Student: The target is the lactose/cellobiose-specific IIB subunit of a PTS system from Erysipelotrichaceae: MKALIICQFAITSKNMITKVIQYAREHGNDISVECASVSEIAELPFENYQAVLLAPQVRNYLKNVTEKCAPLHIPVNSIDVVAYGLQDPEKVLNQIKKMLNHPL

The starting design is an antibody Fv: VH: QVHLVQSGAEVKEPGSSVTVSCKASGGKFRRHYISWVRQAPGQGLEWMGGIFPPFGTETSAQRFQGRVTFTADESTTTVYMDLSSLRSDDTAVYYCARISDGFRISDGSEVNKLDISWGQGTLVTVSS VL: EIVMTQSPATLSLSSGERATLSCRASRSIDTGLAWYQQKPGQAPRLLIYDTSILQTGFSARFAGSGSGTEFTLTISSLQSEDSAIYYCQQWKENHLFTFGQGTKVEIK

In silico complex, binder last:
């Protein structure tokens, strides 16, 4: 299972992504998480992912990304603002799990 | 590499508008986040805002909201900064900067690194 | 808004000395700090990002450290080409990339 997080600059999300990956590993989750810059949206291979999340700072791209992912049946959402602000890897991972398990 | 060439110096009257262009060559224009920074004579750097051309999405510092607009023309690989209602304290060198983040995290490991390319600067003088 | 404060305003040292520049954030920016070098009449250059990652093309004499609210740029052996103004910038809030006011480094 692979999730994509979109941010304005991938480097600014690296600490969050590292925490989420480490937390998933420590709790036996087999979820791969990747990060890409919003600058790459037009050329991203969305079909390689089962969920797509936007950092709060790039939330204004939510409609555009949802339109690109809808034909692929890939759920898209923004990361919960509180979870992101606290850099809470458990809450972020739980959101990813909910999106991956959604019956659509 | 990416090269940024800005339009020439301008002398403007108070209350008028200015457009500074920033032409990018090299790399893929669709992957260029263009940031704008100004520097008044003898002063520090001030971030103004930026644009991501593929979506036309712009962000500006609150100080400039309502006065600054960023636009892009993919066919000419050029980004524009338009600043209106000029006043004497807008006298500054205006820089465009391309921010590239080909960086990817897949397993907690870094794959690439951050790069910034700068235009040569454009002096805008607002006469008093 | 995150305010970035640099000290000292001017650092005058002899060639070969160790220069230490400080940058403080008004609230935690984790490791999201960049340093820039600007020489007279030139655009700024990215020197260090993510607190400690040195940009290609700069000497290993430059080193960055810190976290949270306190950050340091060190030049281990000051050389004449290092005479410049150095700015820190926070990258924690990507819609508010605030700069410090700068530290001028000069050779006596």
């Amino acid at each position: 299972m692979k999730a994509l997080i979109i941010c304005q600059f991938a480097i600014t999300s690296k600490n969050m992504i590292t925490k989420v990956i480490q937390y998933a590993r420590e709790h036996g989750n087999d979820i791969s998480v990747e990060c890409a810059s919003v600058s790459e949206i037009a050329e991203l291979p969305f079909e390689n992912y089962q969920a797509v999340l936007l950092a709060p700072q790039v939330r204004n791209y939510l409609k555009n990304v949802t339109e690109k992912c809808a034909p692929l049946h890939i759920p898209v959402n923004s990361i919960d603002v509180v979870a992101y602000g606290l850099q809470d890897p458990e809450k972020v991972l739980n959101q990813i799990k909910k999106m991956l398990n959604h019956p659509l | 590499q990416v090269h940024l060439v800005q339009s020439g110096a301008e002398v403007k009257e108070p209350g008028s508008s200015v457009t500074v262009s920033c032409k990018a060559s090299g790399g893929k224009f669709r992957r260029h986040y263009i940031s704008w920074v100004r520097q008044a004579p003898g002063q520090g750097l001030e971030w103004m805002g930026g644009i991501f051309p593929p979506f036309g999405t712009e962000t500006s510092a609150q100080r400039f909201q309502g006065r600054v607009t960023f636009t892009a023309d993919e066919s000419t690989t050029t980004v524009y900064m338009d600043l209106s209602s000029l006043r004497s304290d807008d006298t500054a060198v205006y820089y465009c900067a391309r921010i590239s983040d080909g960086f990817r995290i897949s397993d907690g490991s870094e794959v690439n690194k951050l790069d910034i390319s700068w235009g040569q600067g454009t002096l805008v003088t607002v006469s008093s | 808004e995150i305010v970035m404060t640099q000290s000292p305003a001017t650092l005058s040292l002899s060639s070969g000395e160790r220069a230490t520049l400080s940058c403080r954030a008004s609230r935690s920016i984790d490791t999201g700090l960049a340093w820039y070098q600007q020489k007279p009449g030139q655009a700024p250059r990215l020197l260090i990002y993510d607190t400690s990652i040195l940009q290609t093309g700069f000497s290993a004499r430059f080193a960055g450290s810190g976290s949270g609210t306190e950050f340091t740029l060190t030049i281990s052996s000051l050389q004449s080409e290092d005479s410049a103004i150095y700015y820190c910038q926070q990258w924690k809030e990507n819609h508010l990339f605030t700069f410090g006011q700068g530290t001028k480094v000069e050779i006596k």

How does it sit?

Tutor: All structures and binding effects here are computed, not measured in a laboratory. HC and LC mark the antibody's heavy and light chains, each numbered sequentially; unprefixed residues are the target's. HC Y33, HC I99, LC W91 and LC F97 surround F9 in a target loop. HC D101 hydrogen-bonds to the backbone of A10 and I11, HC F55 lies against Y61, and LC D50 forms a salt bridge with K14. This is our reference until something beats it.

Student: How should HC R31S with LC G32N rank against it?

Tutor: Below the reference, in predicted binding. HC R31 in CDR-H1 only grazes S39, and LC G32 has no stable contact. The variant cannot be placed reliably, so the cause is unclear.

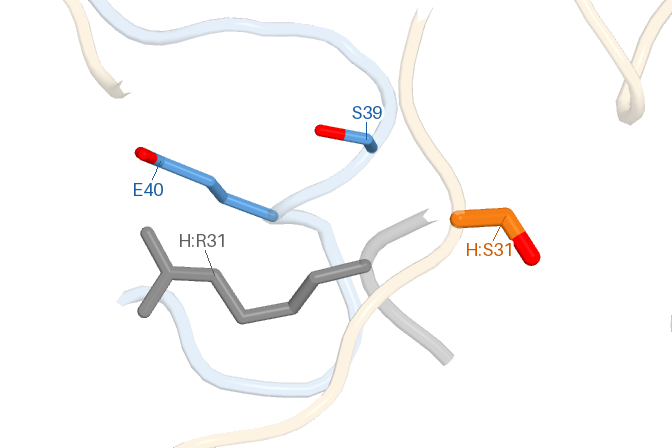
HC R31S near S39 and E40, with old side chains gray, new ones orange and target residues blue. Throughout, dashed lines are the polar contacts of just the one model drawn; a bond that most other predictions lack is treated as absent in the text.

Student: Does HC R31S with HC P54I and HC K113Y improve binding, or is it a liability?

Tutor: It greatly improves predicted binding and becomes the reference. HC S31 meets V38 and makes a backbone hydrogen bond with S39, perhaps because serine lets the loop approach. HC I54 in CDR-H2 reaches Y61, while HC Y113 skims I11 and E40; neither position had a lasting contact before. No substitution can take sole credit.

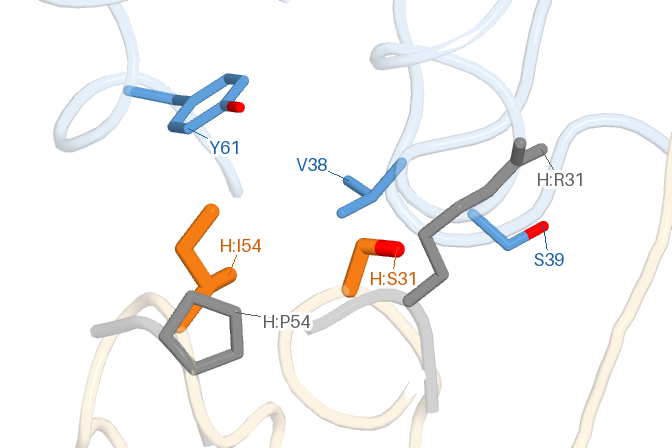
HC R31S and HC P54I beside V38, S39 and Y61, with the old binder laid onto the new pose.

Student: What do HC G102T, HC I105P and HC Y113D do to affinity?

Tutor: They sharply reduce predicted affinity. These CDR-H3 positions touch the target only lightly, and no dependable pose emerges. Threonine and proline may constrain the loop, and aspartate may repel E40.

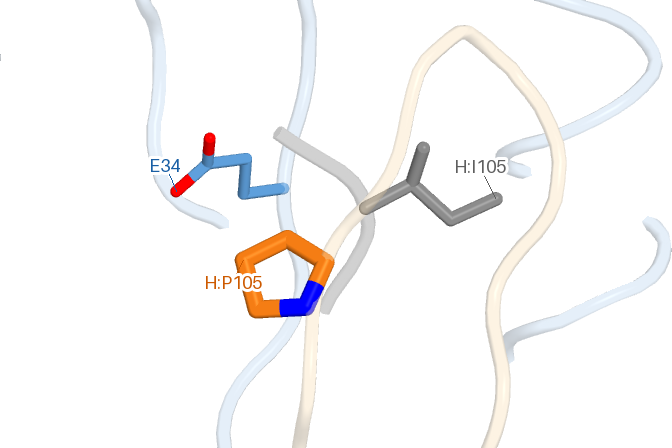
HC I105P near E34.

Student: Suppose someone swaps in HC F52L, HC I105V and LC W91L. Is that an upgrade?

Tutor: No, a predicted downgrade. HC L52 keeps V38 but loses Q8 and F9, and LC L91 keeps I11 but loses F9 and T12. HC V105 stays peripheral. Leucine probably cannot cover the surface those rings do.

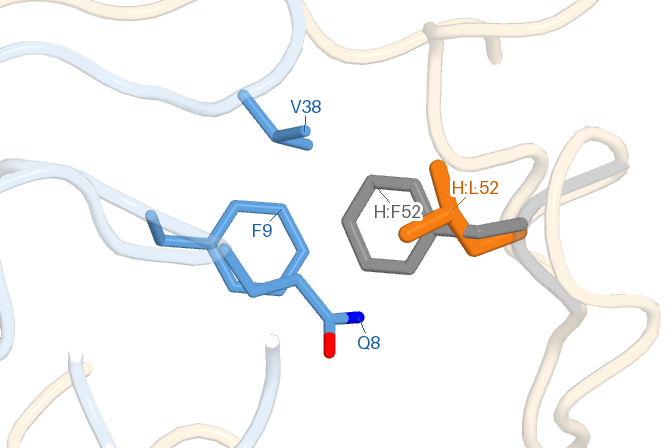
HC F52L beside Q8, F9 and V38.

Student: Are HC S100G, HC G102D and LC D50E likely to be harmful?

Tutor: Yes, likely very harmful; the model finds no trustworthy pose. HC G102 lies near E40, where an acid may be unwelcome, and lengthening LC D50 could upset its K14 salt bridge. HC S100 only brushes S39.

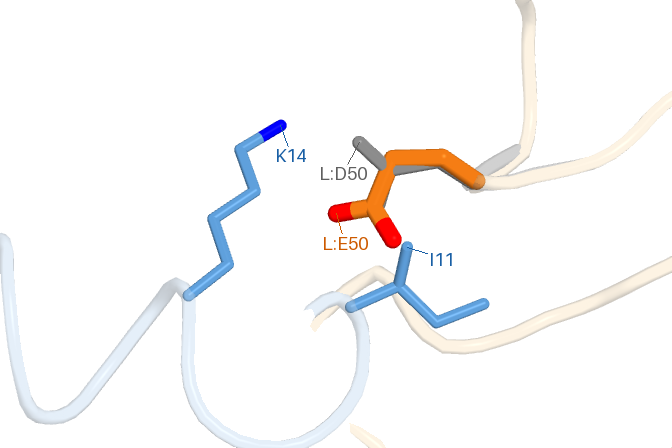
LC D50E near I11 and K14, with the variant laid onto the earlier design's pose.

Student: Where does HC N112A with LC W91L rank?

Tutor: Far below the reference, by prediction. HC A112 merely grazes I11, much as asparagine does. Leucine in CDR-L3 gives up tryptophan's packing on F9, I11 and T12, leaving a faint touch on T12. That makes LC W91L suspect again, though it is never tested alone.

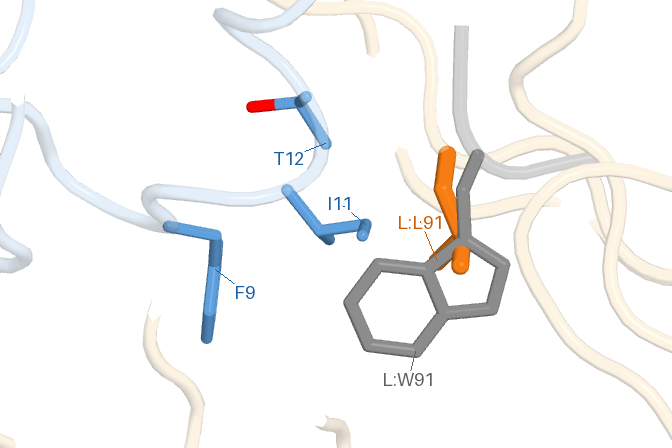
LC W91L beside F9, I11 and T12.

Student: Do HC D101E and HC Y113L help or hurt?

Tutor: They are a severe predicted liability, with no reliable pose. HC D101 hydrogen-bonds to S37, S39 and the backbone of A10 and I11. Glutamate keeps the charge but may be too long for that network. HC Y113's light contacts could matter too.

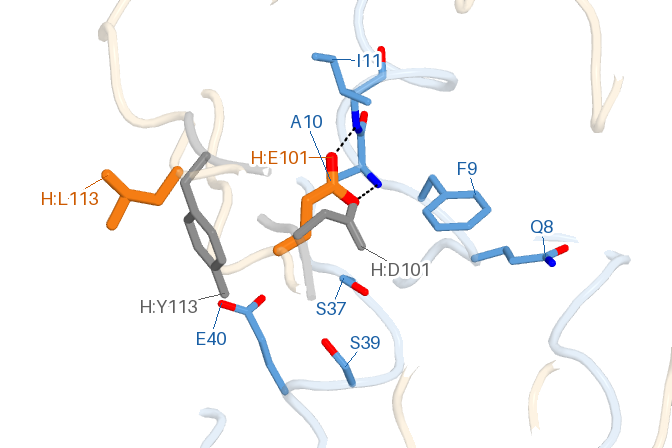
HC D101E and HC Y113L with Q8, F9, A10, I11, S37, S39 and E40.

Student: What happens to affinity with HC F52W and HC I99T?

Tutor: Predicted affinity falls. Tryptophan still meets Q8, F9 and V38, and threonine still meets F9, so the contacts don't explain it. Possibly the larger ring fits less well, or polar threonine suits F9 less than isoleucine does.

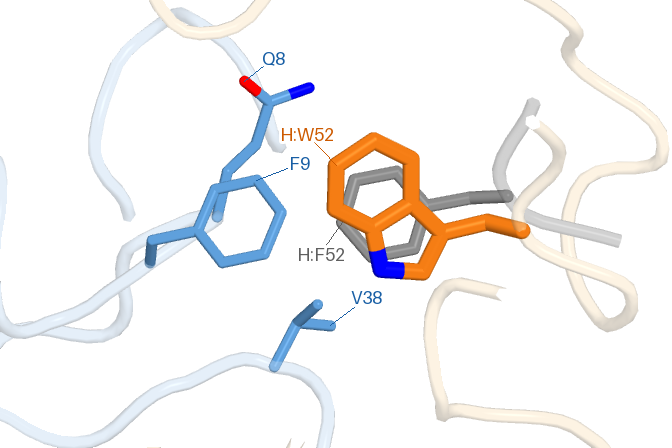
HC F52W beside Q8, F9 and V38.

Student: Would HC I105H, LC T31Q and LC D50E be an upgrade?

Tutor: No, a large predicted downgrade. LC E50 rests against I11 and loses the K14 salt bridge, suggesting that reach matters as well as charge. LC Q31 loses threonine's light touch on K14 and N15, while HC H105 remains marginal.

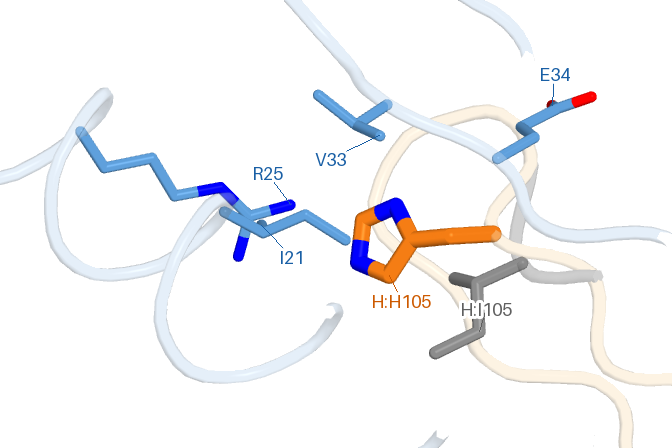
HC I105H near I21, R25, V33 and E34.

Student: Should I expect harm from HC D101S with HC R104Y?

Tutor: Yes, serious harm is predicted, and the pose is uncertain. Serine probably cannot span aspartate's hydrogen-bond network, and tyrosine cannot replace HC R104's salt bridge with E40.

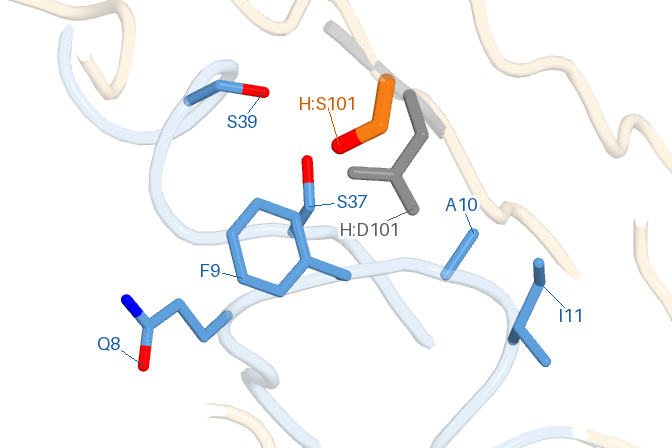
HC D101S with Q8, F9, A10, I11, S37 and S39.

Student: How does HC N112A with LC N94T rank?

Tutor: Above the reference in predicted binding, so it takes over. HC A112 now nestles against A10, I11 and K14. LC N94 touches Q8 and hydrogen-bonds to T12, whereas threonine hydrogen-bonds to Q8 and packs against F9 and T12. Compact side chains may fit more closely here. The HC R104 salt bridge disappears, so it seems dispensable.

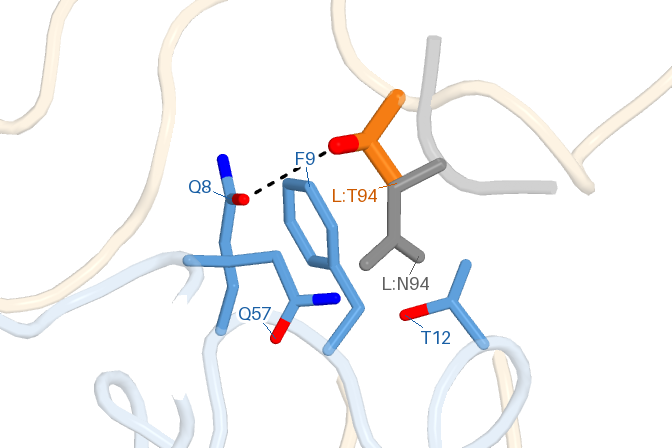
LC N94T with Q8, F9, T12 and Q57.

Student: Are HC I54F, HC L114I and LC D30Y an improvement or a liability?

Tutor: A major liability in the model, which settles on no clear pose. In the reference, HC I54 skims V38 and I41, LC D30 skims N15, and HC L114 has no stable contact. The new rings may crowd the interface, but that is conjecture.

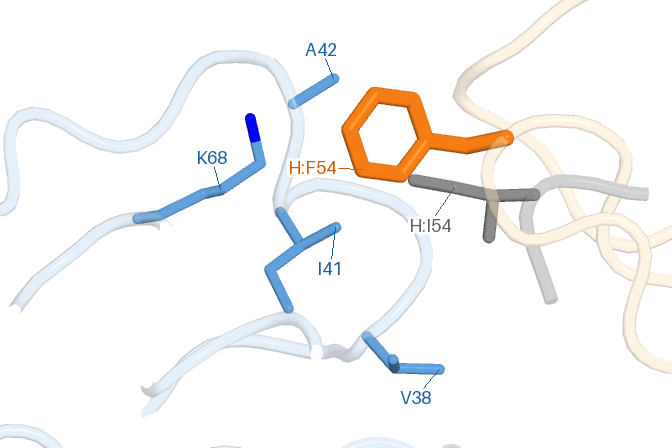
HC I54F near V38, I41, A42 and K68.

Student: What does HC S31R with HC G102E do to affinity?

Tutor: It lowers predicted affinity. Arginine gains a salt bridge with E43, but the pose shifts and HC D101 loses its side-chain hydrogen bonds to S37 and S39. HC E102, like glycine, makes only glancing contact. Either larger side chain could be displacing the binder.

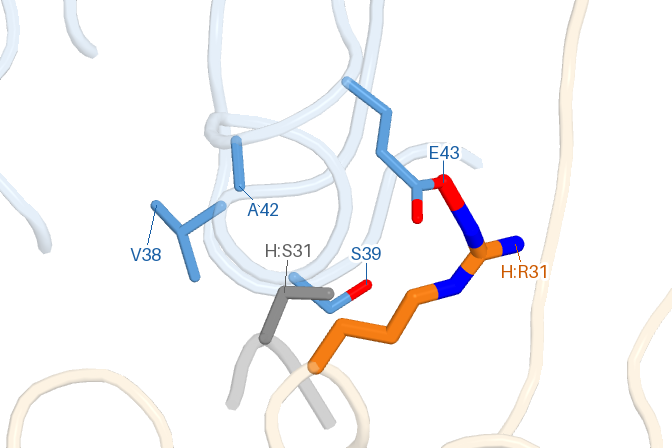
HC S31R beside V38, S39, A42 and E43.

Student: Suppose we take HC D101S, HC L114I and LC F97Y. An upgrade?

Tutor: No, a steep predicted downgrade, without a credible pose. Losing the aspartate's hydrogen bonds is again a plausible cause, though tyrosine also adds a hydroxyl where LC F97 meets F9.

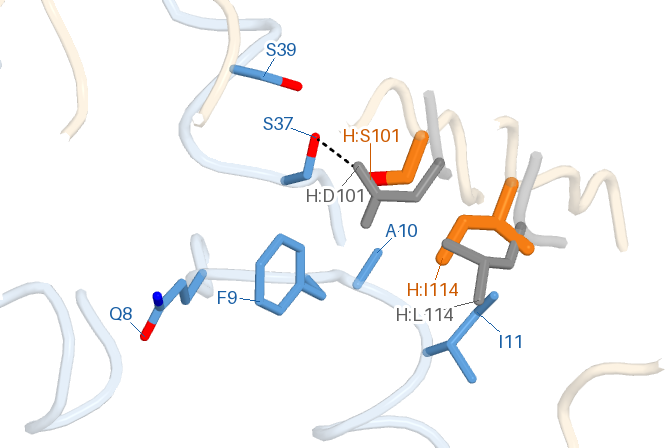
HC D101S and HC L114I with Q8, F9, A10, I11, S37 and S39.

Student: Is HC F55M with HC F103M likely to hurt?

Tutor: Yes, the prediction is unfavorable. HC M55 keeps Y61 but loses V38 and N64. HC M103 keeps A10 and K14 and gains I11, but loses C7, C35 and a backbone hydrogen bond to E40. Flexible methionine seems a poor stand-in for a broad ring.

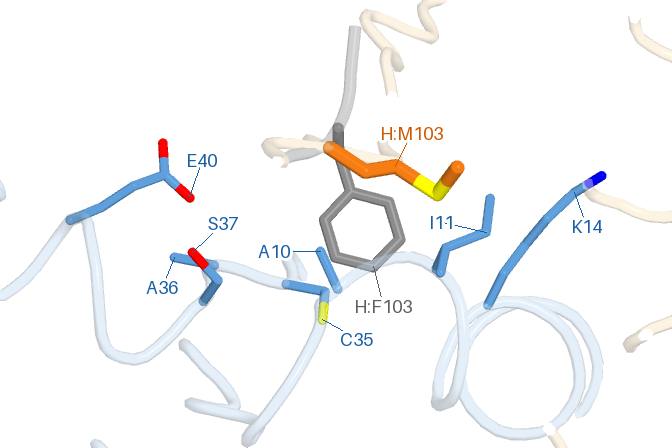
HC F103M with A10, I11, K14, C35, A36, S37 and E40.

Student: How should HC I105V with LC I53T rank?

Tutor: Above the reference in predicted binding, and both are kept. Neither position holds a contact before or after. HC F103 gains packing against I17, so the effect may be indirect, but the contacts leave the cause open.

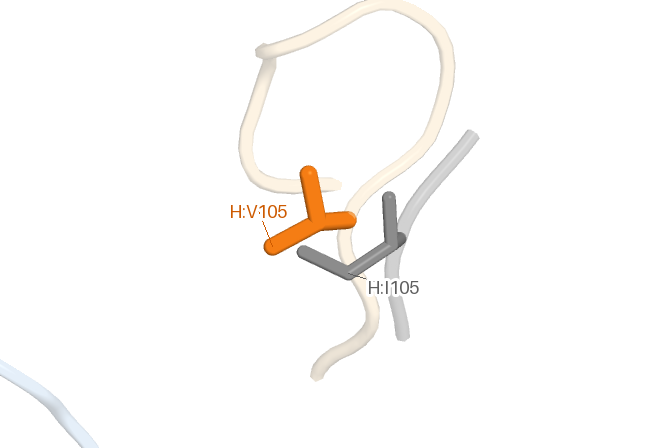
HC I105V, with no target residue close enough to draw.

Student: Which design is best overall?

Tutor: That one, carrying HC R31S, HC P54I, HC I105V, HC N112A, HC K113Y, LC I53T and LC N94T. Its modelled interface is confident, and it is predicted to bind far better than the start: VH: QVHLVQSGAEVKEPGSSVTVSCKASGGKFRSHYISWVRQAPGQGLEWMGGIFPIFGTETSAQRFQGRVTFTADESTTTVYMDLSSLRSDDTAVYYCARISDGFRVSDGSEVAYLDISWGQGTLVTVSS VL: EIVMTQSPATLSLSSGERATLSCRASRSIDTGLAWYQQKPGQAPRLLIYDTSTLQTGFSARFAGSGSGTEFTLTISSLQSEDSAIYYCQQWKETHLFTFGQGTKVEIK

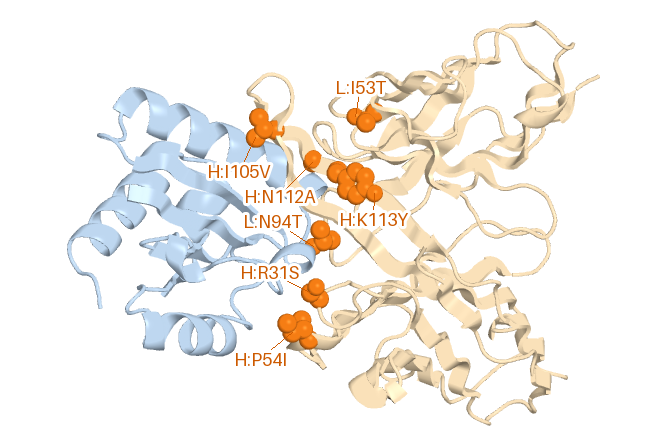
The final complex, target pale blue and binder pale orange, with side chains that differ from the start as orange spheres.

Student: So what does this target want?

Tutor: The predictions favor enclosing F9 with the rings of HC Y33, HC F52, LC W91 and LC F97, plus nonpolar HC I99. They favor phenylalanine at HC 55 against V38 and Y61, and at HC 103 against C7, A10 and C35. Short acids suit the polar anchors: HC D101 for the A10 backbone, S37 and S39, and LC D50 for K14. Compact HC S31, HC A112 and LC T94 fit against S39, I11 and Q8, respectively.

They disfavor replacing those rings with leucine or methionine, altering either aspartate, or enlarging HC G102. Because substitutions always come in groups, each preference remains an inference.